# A minibinder on the charged helical face of an AhpC/TSA antioxidant protein

The surface covered by this binder is formed mainly by two helices and their adjoining loops. One helix presents arginines among acidic side chains, while the other offers a small hydrophobic patch flanked by aspartates. They belong to the target, a bacterial antioxidant protein of the AhpC/TSA family.

Target sequence: MTIQVNQEAIDFTLKDQNKEDIKLSELKGKKVIISWHPLAYTPVCTDQMRSLERNYDRIQEKGDTVVIGISVDPFPAKAKWADILDLKDIKIVSDFFPYAEVTKAYGLFNEENGASKRANVIIDEEGKVQWVKVYGGSELPDVEEVIDNL

Starting minibinder, 88 residues: GELEGLKEFAKEINKKIGKDEDANLSYYDLEILKYAVLSLVEKELDLVYYKIGKIEKYKEKPMEEFFKNEELREKILERLANVFKKYR

A model of the two together, with the target as the first chain:
């Protein structure tokens, strides 16, 4: 079952593209955007991450916010992808090992293809889910929608 | 056109990093290269962007600016060559 609004966010610790640990529970006091995409290097996933990076300053105007892009791709692929695309402000993390553990816990794993669904989740400063939207596999999320729900 | 320009740029990167000039020139490789170039041009020229894949993405045509502007092209070449060396 997909995580629901007002539910306590499920904690995790994952490394970002700079090998820094991101532990969700330690981000209390800030809003968190967690943006799931199926697979790195694909066009829609690439545009999804680029749209968040380009709008990072607008997101910060709404409050101190951590932006996390997550998929089941292995860490080396995610790190290279982030560096090639110059993704510096948003955090790019890998949910590869244990395979899709975080993705499954959030109810966002697609059993039919073995990757995540596409989704945006906003977690408030107290660690509760504020907003959730699941998208079609080829549907590019509108970053304005995310900003509007911060 | 744009595809040929991207192919030539990929060859320049390959030369700079010591790879075979024709390495990694598949359609998929060139698509990733295009996104990398776009991301760097957008940041360098501070382009206005409303929605991914929507009308009014830019006041300028970023790929045209990339191919016309030797200083910009050289800056991006150096940046991407360093990235590709790191992960080769």
């Amino acid at each position: 079952m997909t995580i629901q609004v007002n539910q306590e966010a499920i904690d995790f610790t994952l490394k970002d593209q700079n090998k820094e640990d991101i532990k969700l529970s330690e981000l209390k006091g800030k809003k968190v955007i967690i943006s799931w995409h199926p697979l790195a290097y694909t066009p829609v996933c690439t545009d999804q991450m680029r749209s968040l990076e380009r709008n990072y300053d607008r997101i910060q105007e709404k409050g101190d916010t951590v932006v996390i892009g997550i998929s089941v791709d292995p860490f080396p692929a995610k790190a290279k992808w982030a560096d090639i695309l110059d993704l510096k402000d948003i955090k790019i993390v890998s949910d590869f090992f244990p395979y899709a553990e975080v993705t499954k816990a959030y109810g966002l794993f697609n059993e039919e293809n073995g990757a995540s669904k596409r989704a945006n989740v906003i977690i408030d400063e107290e660690g509760k889910v504020q907003w959730v939207k699941v998208y079609g596999g080829s549907e590019l999320p509108d970053v304005e929608e995310v900003i509007d729900n911060l | 056109g744009e595809l040929e320009g991207l192919k030539e740029f990929a060859k320049e990167i390959n030369k700079k990093i010591g790879k075979d000039e024709d390495a990694n020139l598949s359609y998929y490789d060139l698509e990733i290269l295009k996104y990398a170039v776009l991301s760097l041009v957008e940041k360098e020229l501070d382009l206005v962007y409303y929605k991914i894949g929507k009308i009014e993405k830019y006041k300028e045509k970023p790929m045209e600016e990339f191919f016309k502007n030797e200083e910009l092209r050289e800056k991006i070449l150096e940046r991407l060559a360093n990235v590709f060396k790191k992960y080769r």

At the outset, the binder's second helix runs from Y41 of the target, past the hydrophobic I84 and L85, to the charged group of R50, E53, R54 and D86. The binder's fourth helix lies alongside, over target residues A79, K80, D83 and I84.

All structures and binding effects described here come from prediction, so they are presumably reasonable estimates, but none has been measured. Each round makes one mutation in the template, meaning the best binder design so far, and compares the variant with it.

## Round 1: R79M

R79M is predicted to render the binder less potent than the template. On the binder's fourth helix, R79 forms salt bridges with target D83 and D86 and donates a hydrogen bond to the D83 backbone. Methionine is long and flexible but has neither the charge nor the donor groups, which probably accounts for the loss. The variant cannot be placed reliably on the target, so its contacts are unknown, and R79 stays.

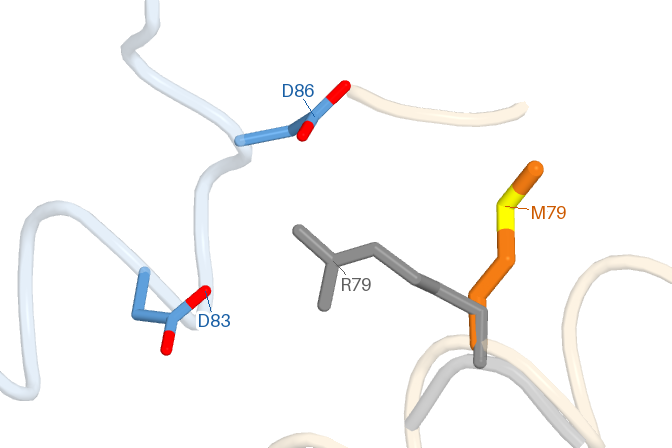
R79M laid onto the template's pose, with the old side chain in gray, the new one in orange and target D83 and D86 in blue. The close-ups each come from a single predicted structure, whose polar contacts are dashed; some don't hold up in repeat predictions, and the text doesn't count them.

## Round 2: K51Y

According to the structural model, K51Y decreases binding to the target. K51 sits in a binder loop and only grazes target E144, and the tyrosine variant has no dependable binding geometry. Removing a positive charge near an acidic residue may matter, but so faint a contact does not really explain the result. The lysine is kept.

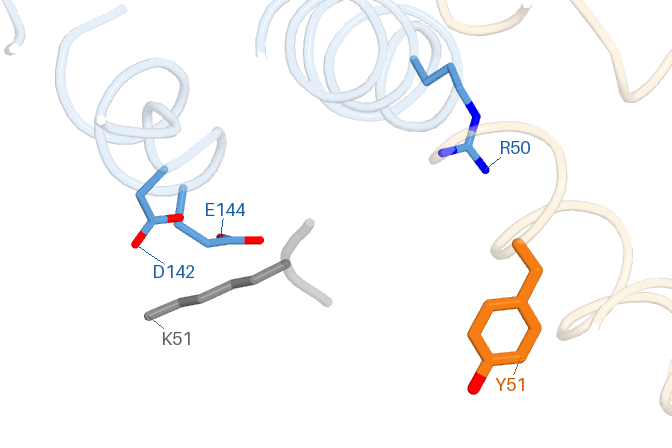
K51Y laid onto the template's pose, near target R50, D142 and E144.

## Round 3: E42S

The predicted affinity with E42S marks a decline from the template. From the binder's second helix, E42 makes salt bridges to target R50 and R54. Serine is short and neutral, and would presumably leave these neighboring arginines without a shared counter-charge. The variant's position on the target is uncertain, and the template stands.

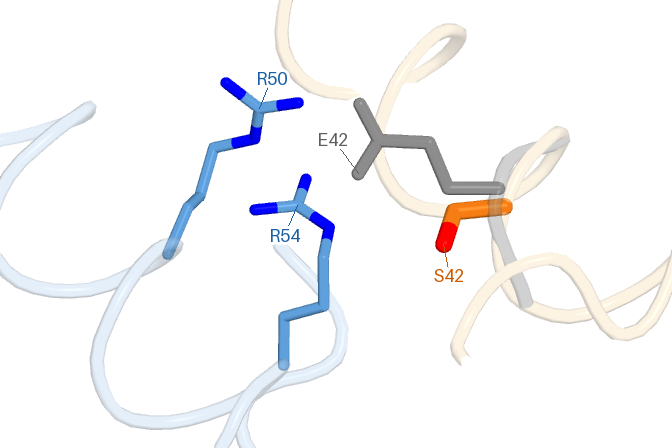
E42S laid onto the template's pose, with target R50 and R54.

## Round 4: A36G

Against the template, the computed binding outcome for A36G is a large gain. A36, in the binder's second helix, rests against target I84, whereas glycine only brushes I84 and L85. Around it, binder I32 now reaches target I84, binder K43 settles against target E53, and the backbone of binder E42 hydrogen-bonds to target R54. In exchange, binder Y28 loses its hydrogen bond to the target's Y41 backbone, and binder Y35 lets go of target D47.

Glycine usually costs a helix some stability, but here the missing methyl group may let the helix seat itself better. A36G enters the template.

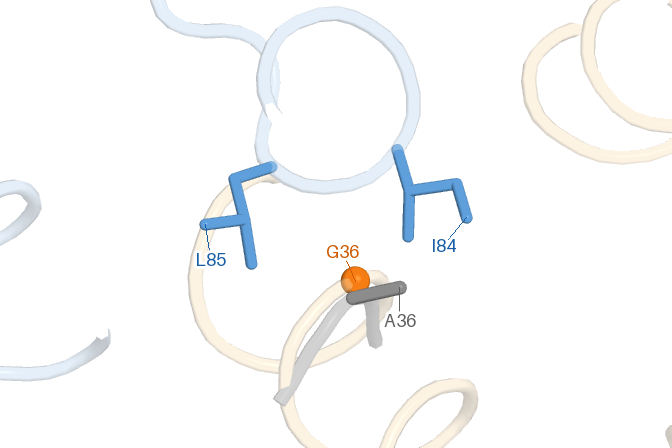
A36G beside target I84 and L85.

## Round 5: F84Y

If F84Y is made, binding is expected to be poorer. Either ring, projecting from the binder's fourth helix, lies against target I84, but with tyrosine the binder shifts. Binder E42 gains a salt bridge to target R54, while the backbone hydrogen bonds from binder E42 and L47 to R54, and from binder Y49 to target N55, disappear. The added hydroxyl may be hard to accommodate at a hydrophobic contact without disturbing the fit elsewhere. F84 remains.

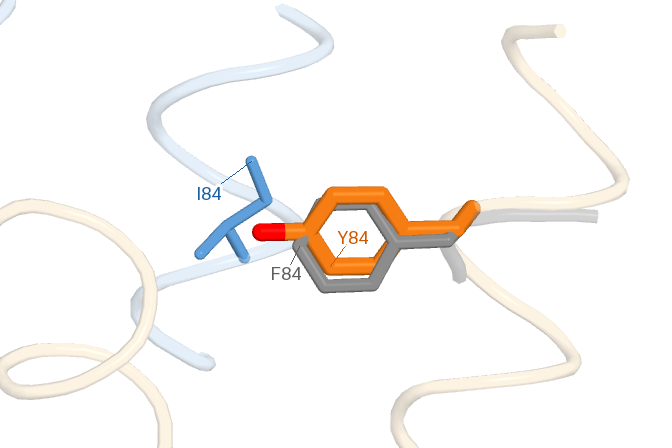
F84Y next to target I84.

## Round 6: D46G

In the model, D46G seems to hurt binding. D46 reaches from a binder loop to form a salt bridge with target R54, and glycine makes no lasting contact in its place. The lost charge pair is the simplest explanation, although a more flexible loop could add to the cost. The mutation is dropped.

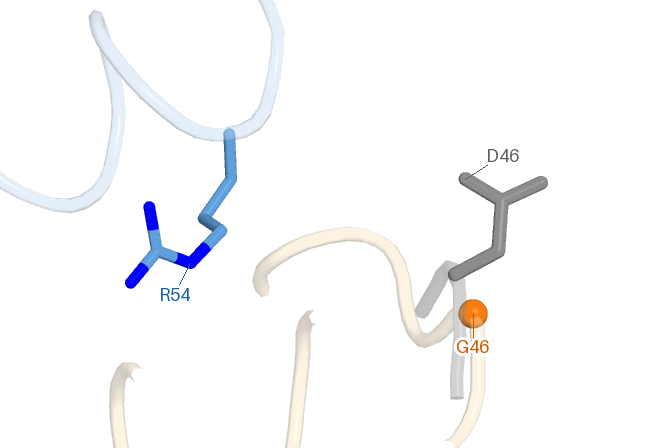
D46G with target R54.

## Round 7: K43Q

K43Q may, by prediction, render the binder far less potent than the template. K43, on the binder's second helix, lies against target E53 and R54, forms salt bridges with E53 and D86, and hydrogen-bonds to the D86 backbone. Glutamine replaces all this with a hydrogen bond to target K88. Hydrogen bonds made by binder E42, Y49 and R79 are lost as well. A positive charge between the target's acids appears to hold this region together, and K43 is retained.

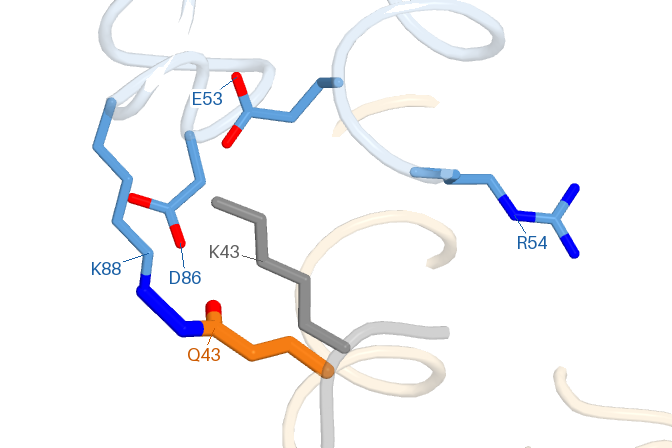
K43Q among target E53, R54, D86 and K88.

## Round 8: S39N

According to the structural model, S39N greatly decreases binding. One helical turn from K43, binder S39 hydrogen-bonds to target R50 and to the backbone of L85, while nestling against that leucine. Asparagine keeps only the backbone bond. Nearby, binder L40 parts from target D86 and binder K43 fits less closely against target E53, and new contacts with target R54 do not compensate. The site probably has room for a hydroxyl but not for the larger amide, so serine stays.

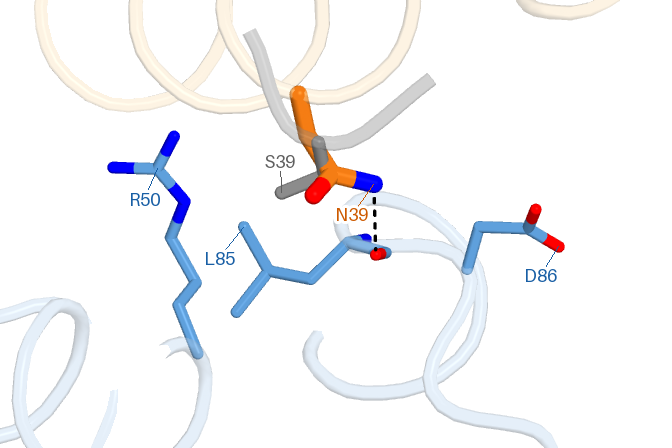
S39N with target R50, L85 and D86.

## Round 9: Y87G

The predicted affinity with Y87G shows a steep decline from the template. On the binder's fourth helix, Y87 covers target A79, K80 and D83 and hydrogen-bonds to D83 and the A79 backbone. Glycine can supply neither the ring's surface nor its hydroxyl, and may also loosen the helix. No trustworthy arrangement of the complex emerges for this variant, and it is set aside.

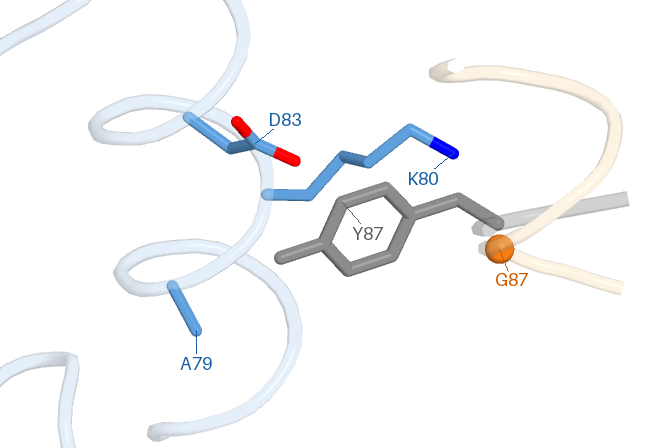
Y87G with target A79, K80 and D83.

## Round 10: P62T

With the template as the point of comparison, the modelled binding outcome for P62T is a gain. Position 62 lies in the binder's third helix, where neither residue makes a persistent contact with the target. Elsewhere, binder I52 comes to rest on target D142, and the backbone of binder Y49 loses its hydrogen bond to target N55. Replacing a rigid proline may relax the helix and the preceding loop, though the contacts do not establish a cause. P62T joins A36G in the template.

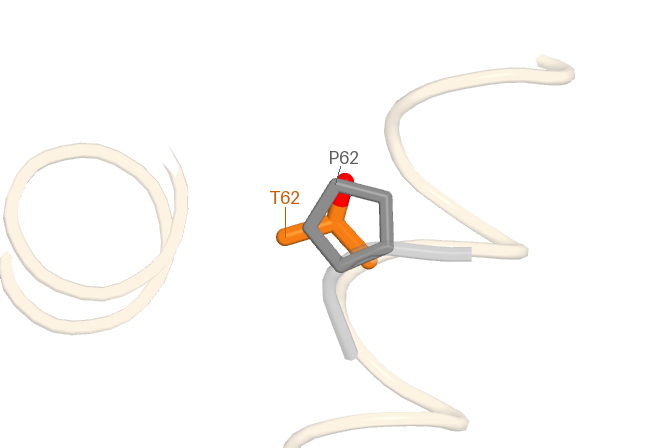
P62T, with no target residue near enough to be drawn.

## Round 11: L40V

With L40V, predicted binding is likely to be poorer. L40, on the binder's second helix, leans against target D86, and the shorter valine no longer holds any contact. Binder Y50, R79 and Y87 pick up contacts with target R58, D86 and A79, respectively, without making up the difference. Leucine's reach probably matters, and a β-branched residue is also less at home in a helix. L40 is kept.

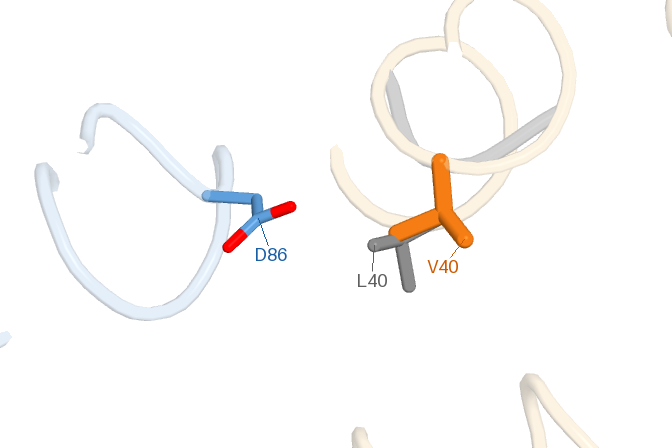
L40V beside target D86.

## Round 12: Y87E

Y87E seems, in the prediction, to hurt binding. The binder's tyrosine lies over target K80 and D83 and hydrogen-bonds to D83 and the A79 backbone. Glutamate could in principle pair with K80, yet it finds no stable partner, perhaps because D83 repels it. A new hydrogen bond from the backbone of binder V83 to target K80 does not offset this. As with glycine, the loss of the ring and its hydroxyl is the likely cost, and Y87 stays.

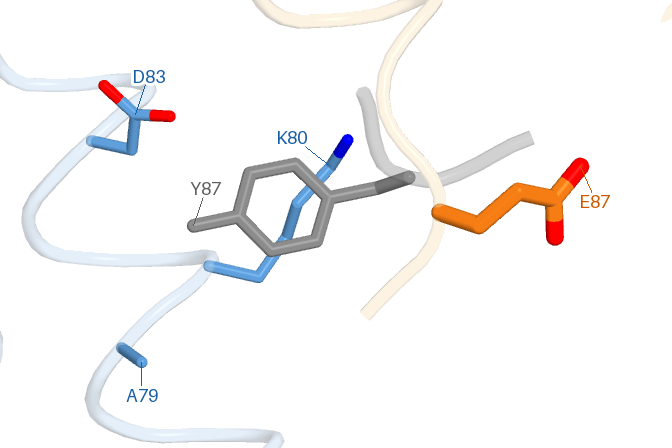
Y87E near target A79, K80 and D83.

## Round 13: V48Q

V48Q is predicted to leave the binder about as potent as the template. V48, in a binder loop, sits against target R54. Glutamine only skims that arginine, and binder K43 also slips away from it. These particular contacts appear to contribute little, possibly because R54 keeps its polar partners. With no clear advantage, the mutation is not carried forward.

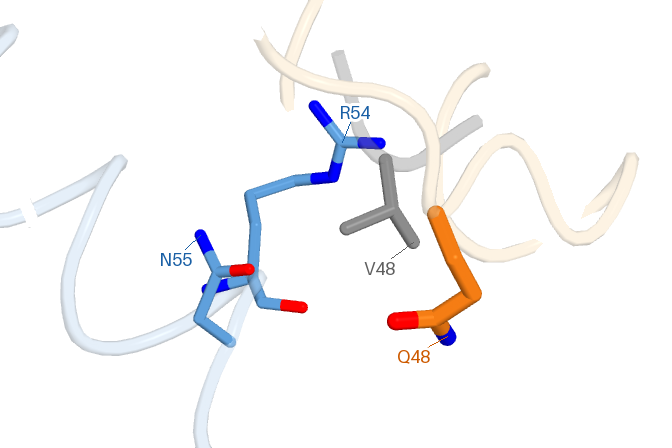
V48Q with target R54 and N55.

## Round 14: Y35R

According to the structural model, Y35R sharply decreases binding. Y35 extends from the binder's second helix across target P43, T46 and R50. Arginine still touches P43 and T46 and adds a salt bridge to target D47, but the contact with R50 is gone. Binder F84 and Y87 gain contacts with target K80 and A79, respectively. A neutral ring is plausibly a much better neighbor for R50 than another positive charge, even one that finds an acidic partner. The template keeps Y35.

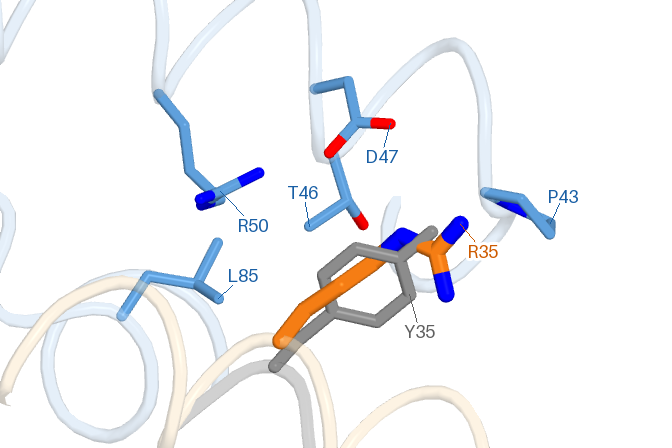
Y35R among target P43, T46, D47, R50 and L85.

## Round 15: L47I

The computed affinity with L47I shows no real departure from the template. This binder loop residue hydrogen-bonds to target R54 through its backbone, and isoleucine does the same. A main-chain interaction can reasonably survive an exchange of similar side chains. The template is unchanged.

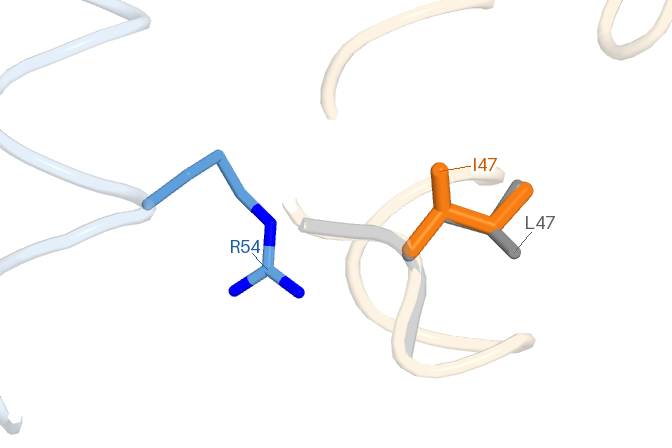
L47I next to target R54.

## Round 16: K43M

Relative to the template, the predicted binding outcome for K43M is a large loss. Methionine resembles the binder's lysine in length but lacks its ammonium group. The salt bridges to target E53 and D86 and the hydrogen bond to the D86 backbone vanish, leaving only glancing contact with target R54, D86 and K88. Since polar glutamine and nonpolar methionine both fare badly, charge is probably the deciding property. K43 remains.

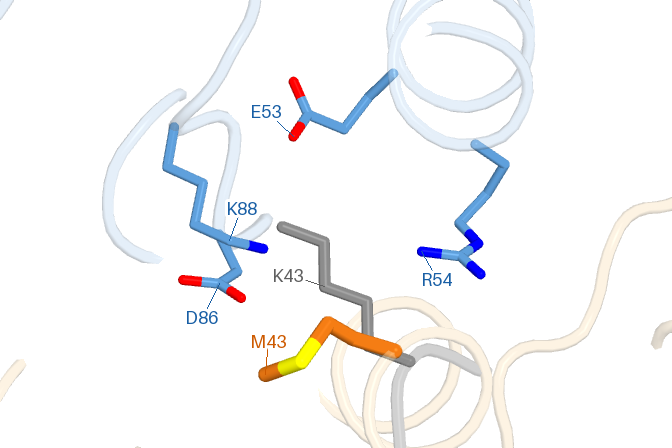
K43M with target E53, R54, D86 and K88.

## Round 17: L38E

If L38E is made, binding is expected to be much poorer. L38, on the binder's second helix, lies along target R50. Glutamate keeps that contact and adds a salt bridge, but binder Y35 loses its own contact with R50. The new pair may not repay the cost of stripping water from a carboxylate, particularly one helical turn from the acidic E42 of the binder. Leucine is retained.

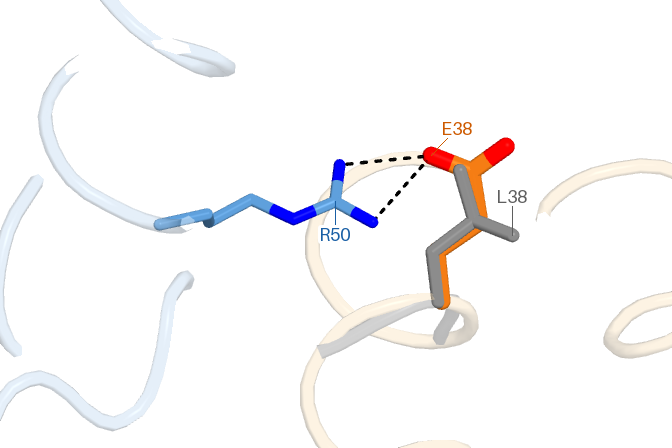
L38E beside target R50.

## Round 18: I32Y

In the model, I32Y seems to hurt binding severely. From the binder's second helix, I32 spans target Y41 and I84, whereas tyrosine touches only Y41. The long, flat ring apparently cannot fill the space as the compact, branched side chain does, and the contact with I84 that arrived with A36G is lost. The mutation is not adopted.

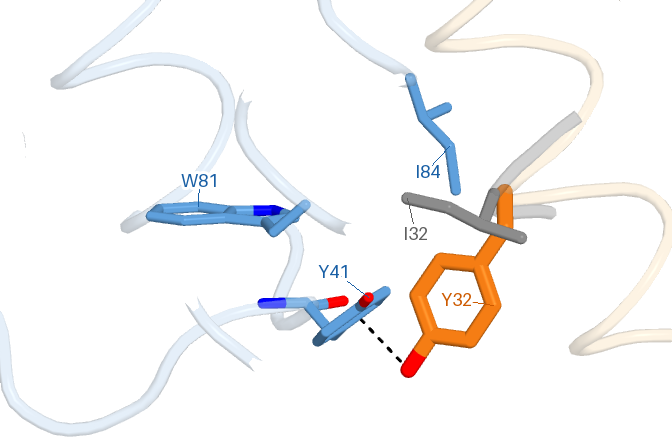
I32Y with target Y41, W81 and I84.

## The resulting design

The best design carries A36G/P62T. It is predicted to bind far better than the starting design, and its interface is modelled with confidence.

Final sequence: GELEGLKEFAKEINKKIGKDEDANLSYYDLEILKYGVLSLVEKELDLVYYKIGKIEKYKEKTMEEFFKNEELREKILERLANVFKKYR

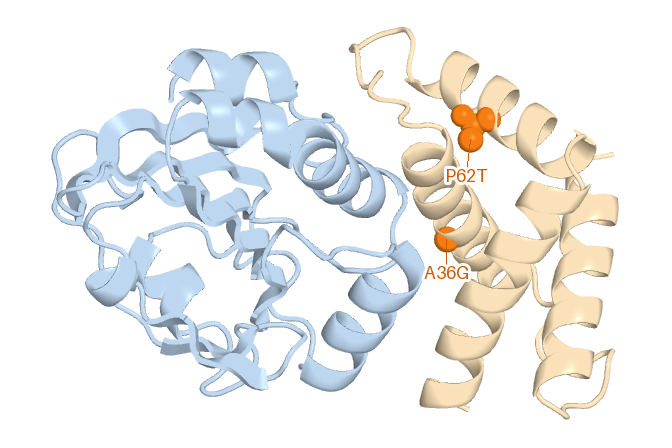
The whole final complex, with the target in pale blue, the binder in pale orange and the changes A36G/P62T as orange spheres.

## What this target wants from a binder

The predictions favor a helix that matches the target's alternating charges closely. Binder K43 supplies a positive charge between target E53 and D86, and R79 provides further pairing with the target's aspartates. Acidic side chains at binder positions 42 and 46 answer target R50 and R54. Every neutral replacement tried at these positions lowers predicted binding. Beside them, position 39 favors a small hydroxyl that links target R50 to the L85 backbone.

The predictions also favor well-fitted uncharged side chains around this polar core. In the binder, these are a compact I32 between target Y41 and I84, Y35 and L38 against target R50, L40 reaching target D86, and F84 on target I84. Binder Y87 offers both a ring and hydrogen bonds to the target's A79, K80 and D83 patch. Binder loop positions 47 and 48 tolerate the substitutions tried.

The changes to avoid, on this evidence, are enlarging binder residues 32, 39 or 84, shortening residue 40, removing the ring at 87, and trading the neutral contacts at 35 or 38 for a salt bridge. The predicted gains come instead from glycine at 36 and threonine in place of proline at 62. These residues have little or no contact with the target themselves, and probably help by letting the rest of the binder settle onto it.